Replacements in a minibinder against a rhodanese domain-containing protein from Bruchini

The binder covers a surface of short helices and loops on a rhodanese domain-containing protein from Bruchini. Acidic and basic side chains lie there alongside a few hydrophobic ones.

Target sequence, possibly one domain of the protein: MQFSGWWLNTKQHQNMVFDRITYHEMKQLIDKMPANTTIIDVREHQEVRQTGVIGSSVNIPLSELKNALKKMNDKAFHKKYGVEKPAVTDHIIFYCLKEDRAERGADIVQSFGYKNIKIFEGGFELWEENEKN

Starting binder, 82 residues: LYYILLYLLLEFYYYIERYGPGTVTKSERRRLRDYYDDFRAIANASGELDYYASDEIYFILAELYIIIDDLDDEDEDDDDDD

Modelled complex:
Amino acid sequence: MQFSGWWLNTKQHQNMVFDRITYHEMKQLIDKMPANTTIIDVREHQEVRQTGVIGSSVNIPLSELKNALKKMNDKAFHKKYGVEKPAVTDHIIFYCLKEDRAERGADIVQSFGYKNIKIFEGGFELWEENEKN
Amino acid sequence: LYYILLYLLLEFYYYIERYGPGTVTKSERRRLRDYYDDFRAIANASGELDYYASDEIYFILAELYIIIDDLDDEDEDDDDDD
């Protein structure tokens, strides 16, 4: 199963160690949003225009993460995204439509020094499915 | 032109996926960046990207941007600012 996935075989990040949170944990998080927690939706802006975000999530597309979390100062970040830039010690939860972009985003942001990263398992697709029932 | 640029970007992505980002020469990276920038400008002006709401396409475009940006950062080590 290596014919098309060279980066999967050479990347030491393939053993993704990011903790996951479940739908029920996400629902509790949205209800009792801690001050030092940021939920980042890494879907493209056009995806979010169609569906909105989960709760108080901030939409930062995967391609913008480096500029947003490494290059921007706090003032520029707040001006663009409407929330405070997370400190490297803050908790960050990533999600996308499924999981691939969120896992990639977590890996990128970890390299910037962020220490407390989790991924919402199943992403917006799982959220939407569970909200119907 | 939009669809031609999209196909070129997809071809670059699958080439890089198969052979690795280290096989991208500095010249090829600049060409890839030019194609990407032209594509995004046309897509933004036309709304055509909304028309292609595929999870795979969004992932590929984001990865191409990241690859280009990472390679550009490697070259900035020879910055000669005064």

All structures and effects reported here come from computation, and none is measured. Each step replaces residues in the working design, the best binder so far, and is judged against it.

Step 1 puts glycine in place of Ala45 in the binder's second helix and arginine in place of Ile60 in its third. Neither original residue has a steady target contact. The result is a large predicted gain, and both replacements enter the working design. The new residues make no steady contact either, but the binder shifts: its Tyr36 hydrogen-bonds to target Ser63, and its Arg40 adds a salt bridge to target Glu64. The benefit is probably indirect.

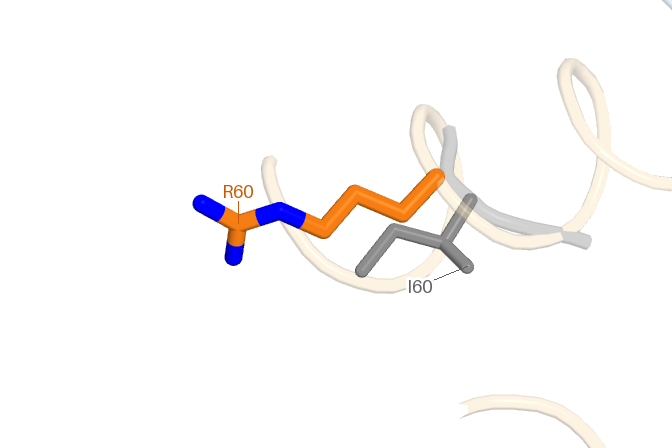
Arginine in place of binder Ile60, with the old side chain gray and the new one orange; target residues, blue in these close-ups, are too distant to appear. In every panel, a dashed line is a polar contact in that particular model; only those that persist from model to model count as bonds in the text.

Step 2 tries tyrosine in place of both Arg18, in the first helix, and Gly47, in a loop. The arginine grazes target Met1 and Phe3, and the glycine grazes target Gln50. Predicted affinity falls, and the pair is dropped. Neither tyrosine finds a steady partner. The binder moves, losing the contact of its Phe59 with target Leu62 and the backbone hydrogen bond from its Asn44 to target Arg49, which may explain the cost.

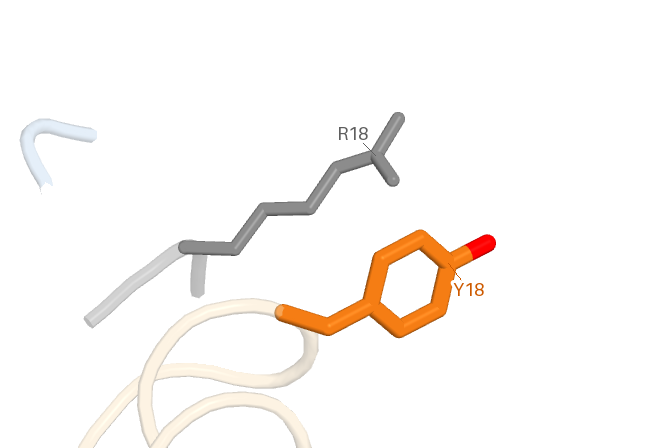
Tyrosine in place of binder Arg18, with the old binder overlaid on the new pose and no target residue near enough to draw.

Step 3 has arginine in place of Asn44 and histidine in place of Tyr51. The asparagine, in the second helix, lies against target His45 and hydrogen-bonds with Gln46 and Arg49; the loop tyrosine only brushes Gln46. The predicted effect is negligible, so the working design stays. Binder Arg44 keeps just the backbone bond to target Arg49, and binder His51 has no steady contact. The original side chains seem dispensable here.

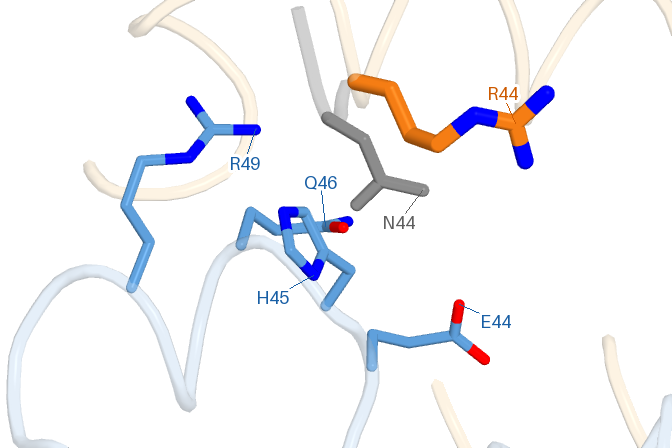
Arginine in place of binder Asn44, beside target Glu44, His45, Gln46 and Arg49.

Step 4 puts lysine in place of Arg40, which forms salt bridges with target Glu44 and Glu64, and glutamate in place of Asp73, which pairs with target Lys66 and Lys71. This brings a predicted loss, and neither is kept. Both new residues retain the same charges and partners, so the contacts do not explain the result.

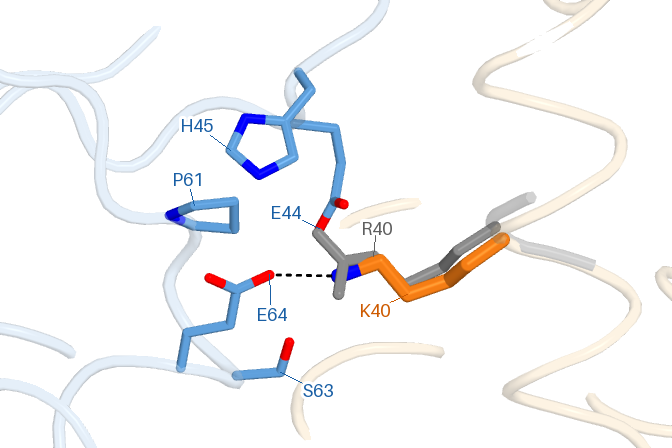
Lysine in place of binder Arg40, with target Glu44, His45, Pro61, Ser63 and Glu64.

Step 5 tests phenylalanine in place of Tyr52, a loop residue with no steady contact, and alanine in place of Glu63. That third-helix glutamate rests on target Trp7 and forms a salt bridge with Arg104. Predicted affinity falls sharply, and both are discarded. Neither new residue engages the target, and binder Phe59 leaves target Leu62. Removing the acidic partner of Arg104 is the likeliest cause, though it is not tested alone.

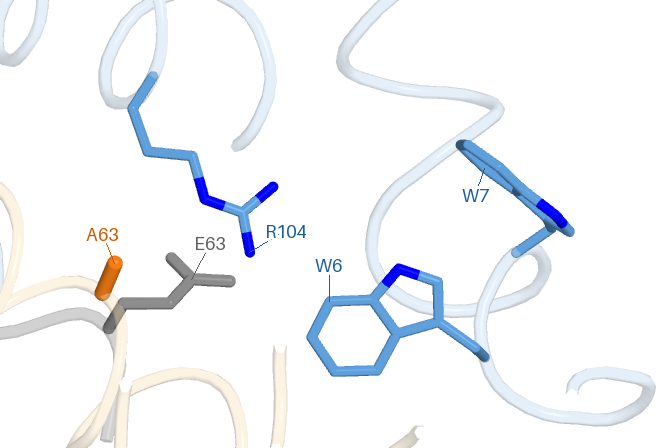
Alanine in place of binder Glu63, near target Trp6, Trp7 and Arg104.

Step 6 puts serine in place of Phe59 and valine in place of Ile66, both in the third helix. The phenylalanine sits against target Leu62, Arg101 and Arg104, and the isoleucine against Leu62 and Ile108. The predicted effect is negative, and the working design stands. The serine only skims target Asp100 and Arg101, while the valine meets Arg104. Both smaller side chains give up Leu62, probably leaving this hydrophobic patch poorly covered.

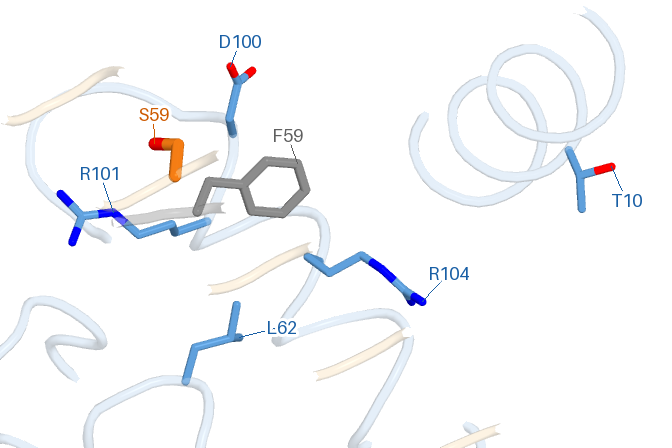
Serine in place of binder Phe59, with target Thr10, Leu62, Asp100, Arg101 and Arg104.

Step 7 combines alanine in place of Asp38, aspartate in place of Phe59 and glutamate in place of Asp78. Of the originals, only Phe59 touches the target steadily, at Leu62, Arg101 and Arg104. A large predicted loss follows, and nothing is kept. The binder cannot be placed reliably, so its contacts are unknown. Despite the nearby arginines, a charge may fit badly where a ring lay over leucine, close to target Asp100.

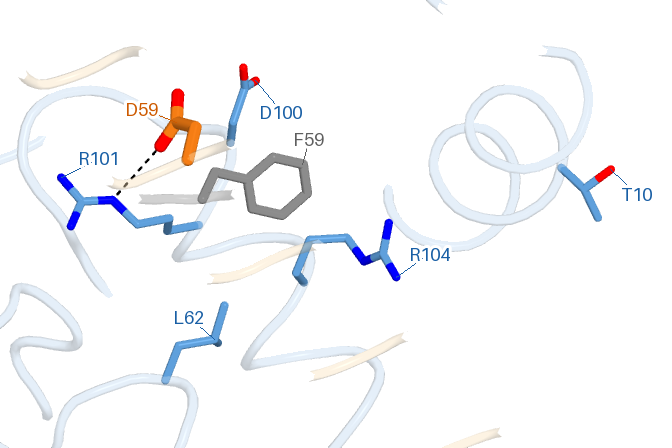
Aspartate in place of binder Phe59, with target Thr10, Leu62, Asp100, Arg101 and Arg104.

Step 8 uses serine in place of Ala62, which touches target Leu62, and aspartate in place of Glu63, the partner of target Trp7 and Arg104. Predicted affinity drops, and the pair is set aside. The serine hydrogen-bonds to Arg104 and the aspartate keeps the salt bridge, but the pose shifts and binder Phe59 loses target Leu62 and Arg101. The added polar bond apparently does not make up for the lost packing.

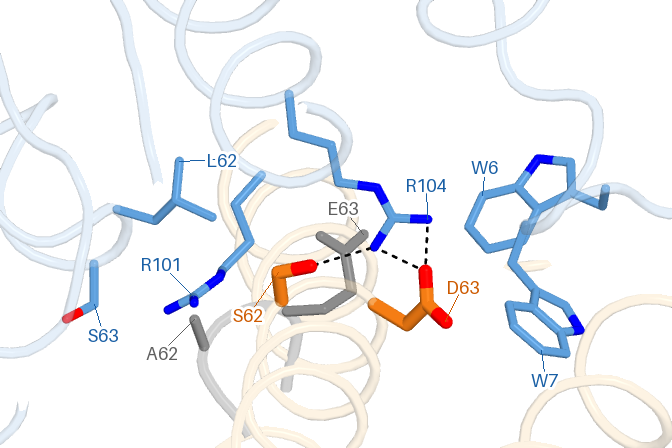
Serine in place of binder Ala62 and aspartate in place of Glu63, with target Trp6, Trp7, Leu62, Ser63, Arg101 and Arg104.

Step 9 puts tryptophan in place of Asp55, histidine in place of Tyr65 and glutamate in place of Asp70, all along the third helix. Asp55 touches target Leu97 and pairs with Arg101, close to the like charge of Asp100. Tyr65 rests on target Ser63, and Asp70 pairs with target Lys66. The predicted effect is strongly negative, and all are dropped. No dependable pose emerges. Trading a salt bridge for a bulky ring at 55 is a plausible cause, but the others may contribute.

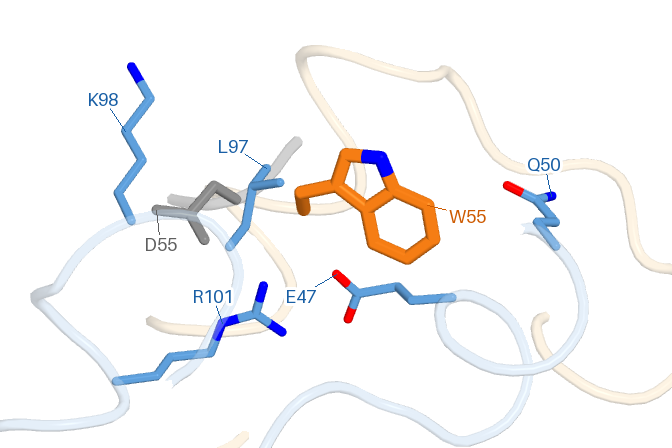
Tryptophan in place of binder Asp55, with target Glu47, Gln50, Leu97, Lys98 and Arg101.

Step 10 tries glutamate in place of Gly47, which brushes target Gln50, and glutamine in place of Tyr58. This third-helix tyrosine lies across target Glu44, Gln46, Glu47 and Arg101, and hydrogen-bonds to Gln46. The predicted loss is large, leaving the working design unchanged. The new glutamate finds no steady partner, the glutamine retains only Arg101, and the binder shifts. A polar side chain at 58 may pack too poorly against the nonpolar stems of these target residues.

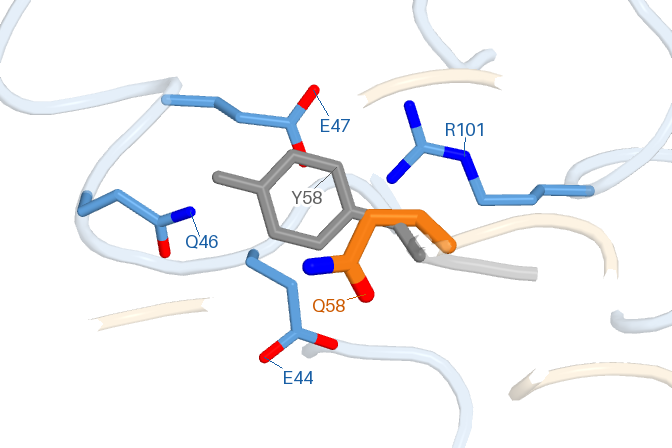
Glutamine in place of binder Tyr58, with target Glu44, Gln46, Glu47 and Arg101.

Step 11 has valine in place of Ile16, in faint contact with target Trp7 from the first helix, and arginine in place of Tyr52, which has no steady contact. Predicted affinity holds about level, and neither is adopted. The valine grazes target Trp6. The arginine reaches target Glu128 but also approaches Lys132, so attraction and repulsion may cancel.

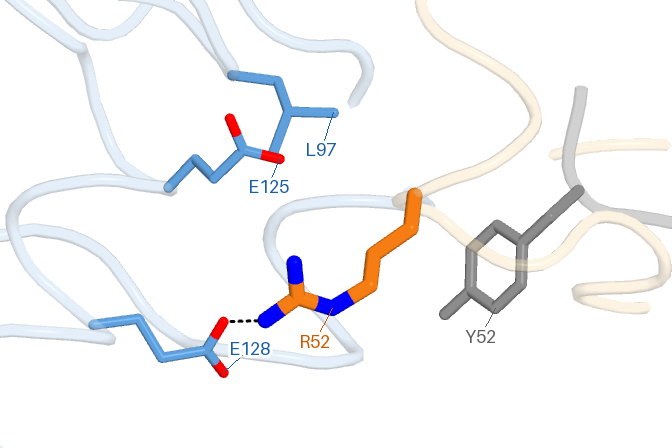
Arginine in place of binder Tyr52, with the old binder overlaid on the new pose and target Leu97, Glu125 and Glu128 drawn.

Step 12 puts tryptophan in place of Arg18, which skims target Met1 and Phe3, and tyrosine in place of Arg40, the partner of target Glu44 and Glu64. There is little predicted change, and the working design stays. The tryptophan makes no steady contact, while the tyrosine lies against target Glu44 and Gln46. Packing can apparently substitute for the salt bridges at 40.

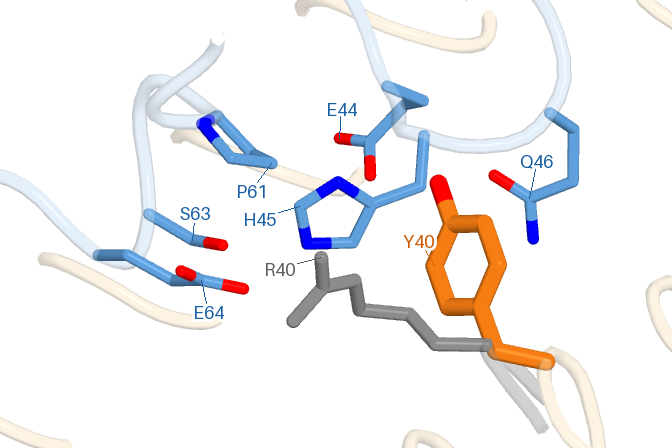
Tyrosine in place of binder Arg40, with target Glu44, His45, Gln46, Pro61, Ser63 and Glu64.

Step 13 uses aspartate in place of both Gly47 and Glu48 in the loop. The glycine lightly touches target Gln50, and the glutamate has no steady partner. Predicted affinity rises, and both join the working design. Binder Asp47 forms a salt bridge with target Arg49, while binder Asp48 makes no steady contact. That bridge is the likely benefit. The longer glutamate in step 10 does not form it, though its companion replacement clouds the comparison.

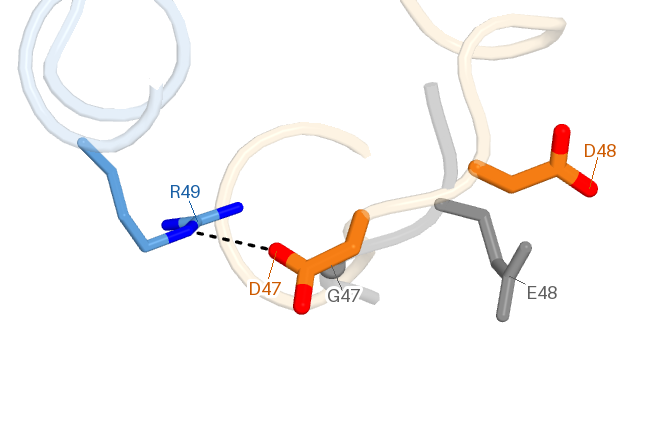
Aspartate in place of binder Gly47 and Glu48, with target Arg49.

Step 14 brings alanine in place of Arg40, tryptophan in place of Phe59 and serine in place of Asp69. Arg40 pairs with target Glu44 and Glu64, Phe59 covers target Leu62, Arg101 and Arg104, and Asp69 pairs with target Lys66. Predicted affinity falls steeply, and none is retained. The binder's placement becomes uncertain. Removed charges, an oversized ring or both could be responsible.

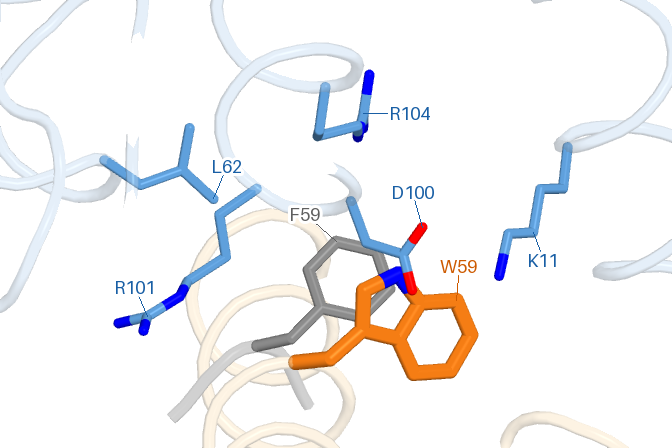
Tryptophan in place of binder Phe59, with target Lys11, Leu62, Asp100, Arg101 and Arg104.

Step 15 puts phenylalanine in place of Tyr2, which has no steady contact in the first helix, and threonine in place of Phe59, over target Leu62, Arg101 and Arg104. The outcome is a predicted loss, and both are dropped. Binder Phe2 stays clear of the target, and the threonine keeps only Arg101. As with serine, a small polar side chain probably cannot fill the ring's space.

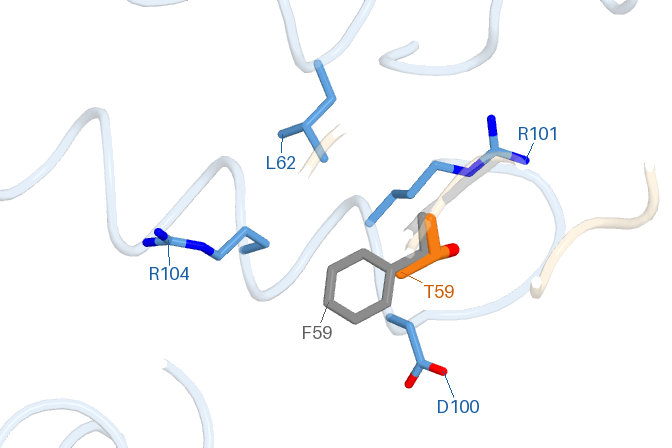
Threonine in place of binder Phe59, with target Leu62, Asp100, Arg101 and Arg104.

Step 16 has glutamate in place of Asp37 and leucine in place of both Tyr52 and Tyr58. Asp37, in the second helix, has no steady contact. Tyr52 by now touches target Gln46 and Gln50, hydrogen-bonding to the Gln46 backbone, and Tyr58 lies across target Glu44, Gln46, Glu47 and Arg101. The predicted effect is positive, and all three are carried forward. Binder Glu37 has no steady partner; binder Leu52 meets target Gln46 and Glu47, and binder Leu58 meets target Glu44, Glu47 and Arg101. New hydrogen bonds link binder Asn44 to target Glu44, and the binder Asp48 backbone to target Gln46. The compact leucines may preserve packing while letting the loop settle, although no replacement is isolated.

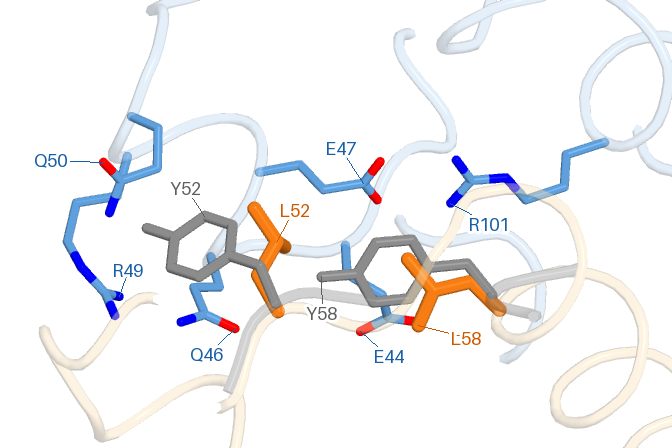
Leucine in place of binder Tyr52 and Tyr58, with target Glu44, Gln46, Glu47, Arg49, Gln50 and Arg101.

The best design overall carries the replacements from steps 1, 13 and 16. It shows a large predicted gain over the start, with a confidently modelled interface.

Final binder: LYYILLYLLLEFYYYIERYGPGTVTKSERRRLRDYYEDFRAIANGSDDLDYLASDEILFRLAELYIIIDDLDDEDEDDDDDD

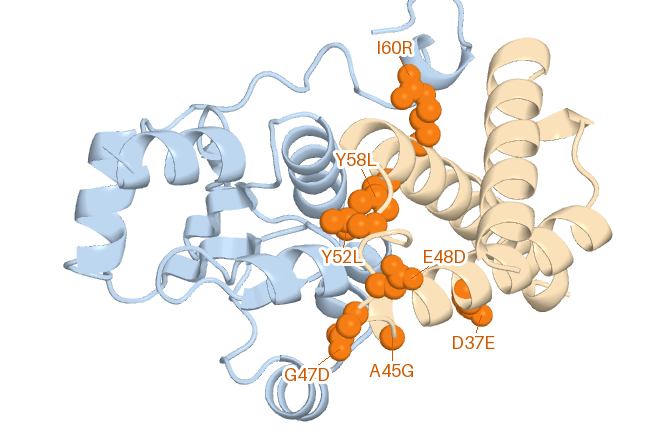
The final complex, with the target pale blue, the binder pale orange and side chains that differ from the start as orange spheres.

Against this target, the predictions favor a third helix that covers target Leu62 with nonpolar side chains: phenylalanine at binder position 59, alanine at 62 and isoleucine at 66. Every step that replaces Phe59 gives a predicted loss, though always alongside other replacements. Position 58 appears to need hydrophobic packing, which leucine or tyrosine supplies.

Around this core, the predictions favor acidic binder residues facing the target's bases: Asp47 at Arg49, Asp55 at Arg101, Glu63 at Arg104, and Asp69, Asp70 and Asp73 at Lys66. The favored design also sets its Arg40 against target Glu44 and Glu64, though tyrosine appears tolerable there, and its Tyr36 against target Ser63. It keeps Gly45 and Arg60, which seem to help indirectly, and Leu52 against target Gln46.

The predictions argue against small, charged or bulkier residues at binder position 59, glutamine at 58, and removing the acids at 55 and 63. Even replacements that preserve charge and salt bridges can lower predicted affinity.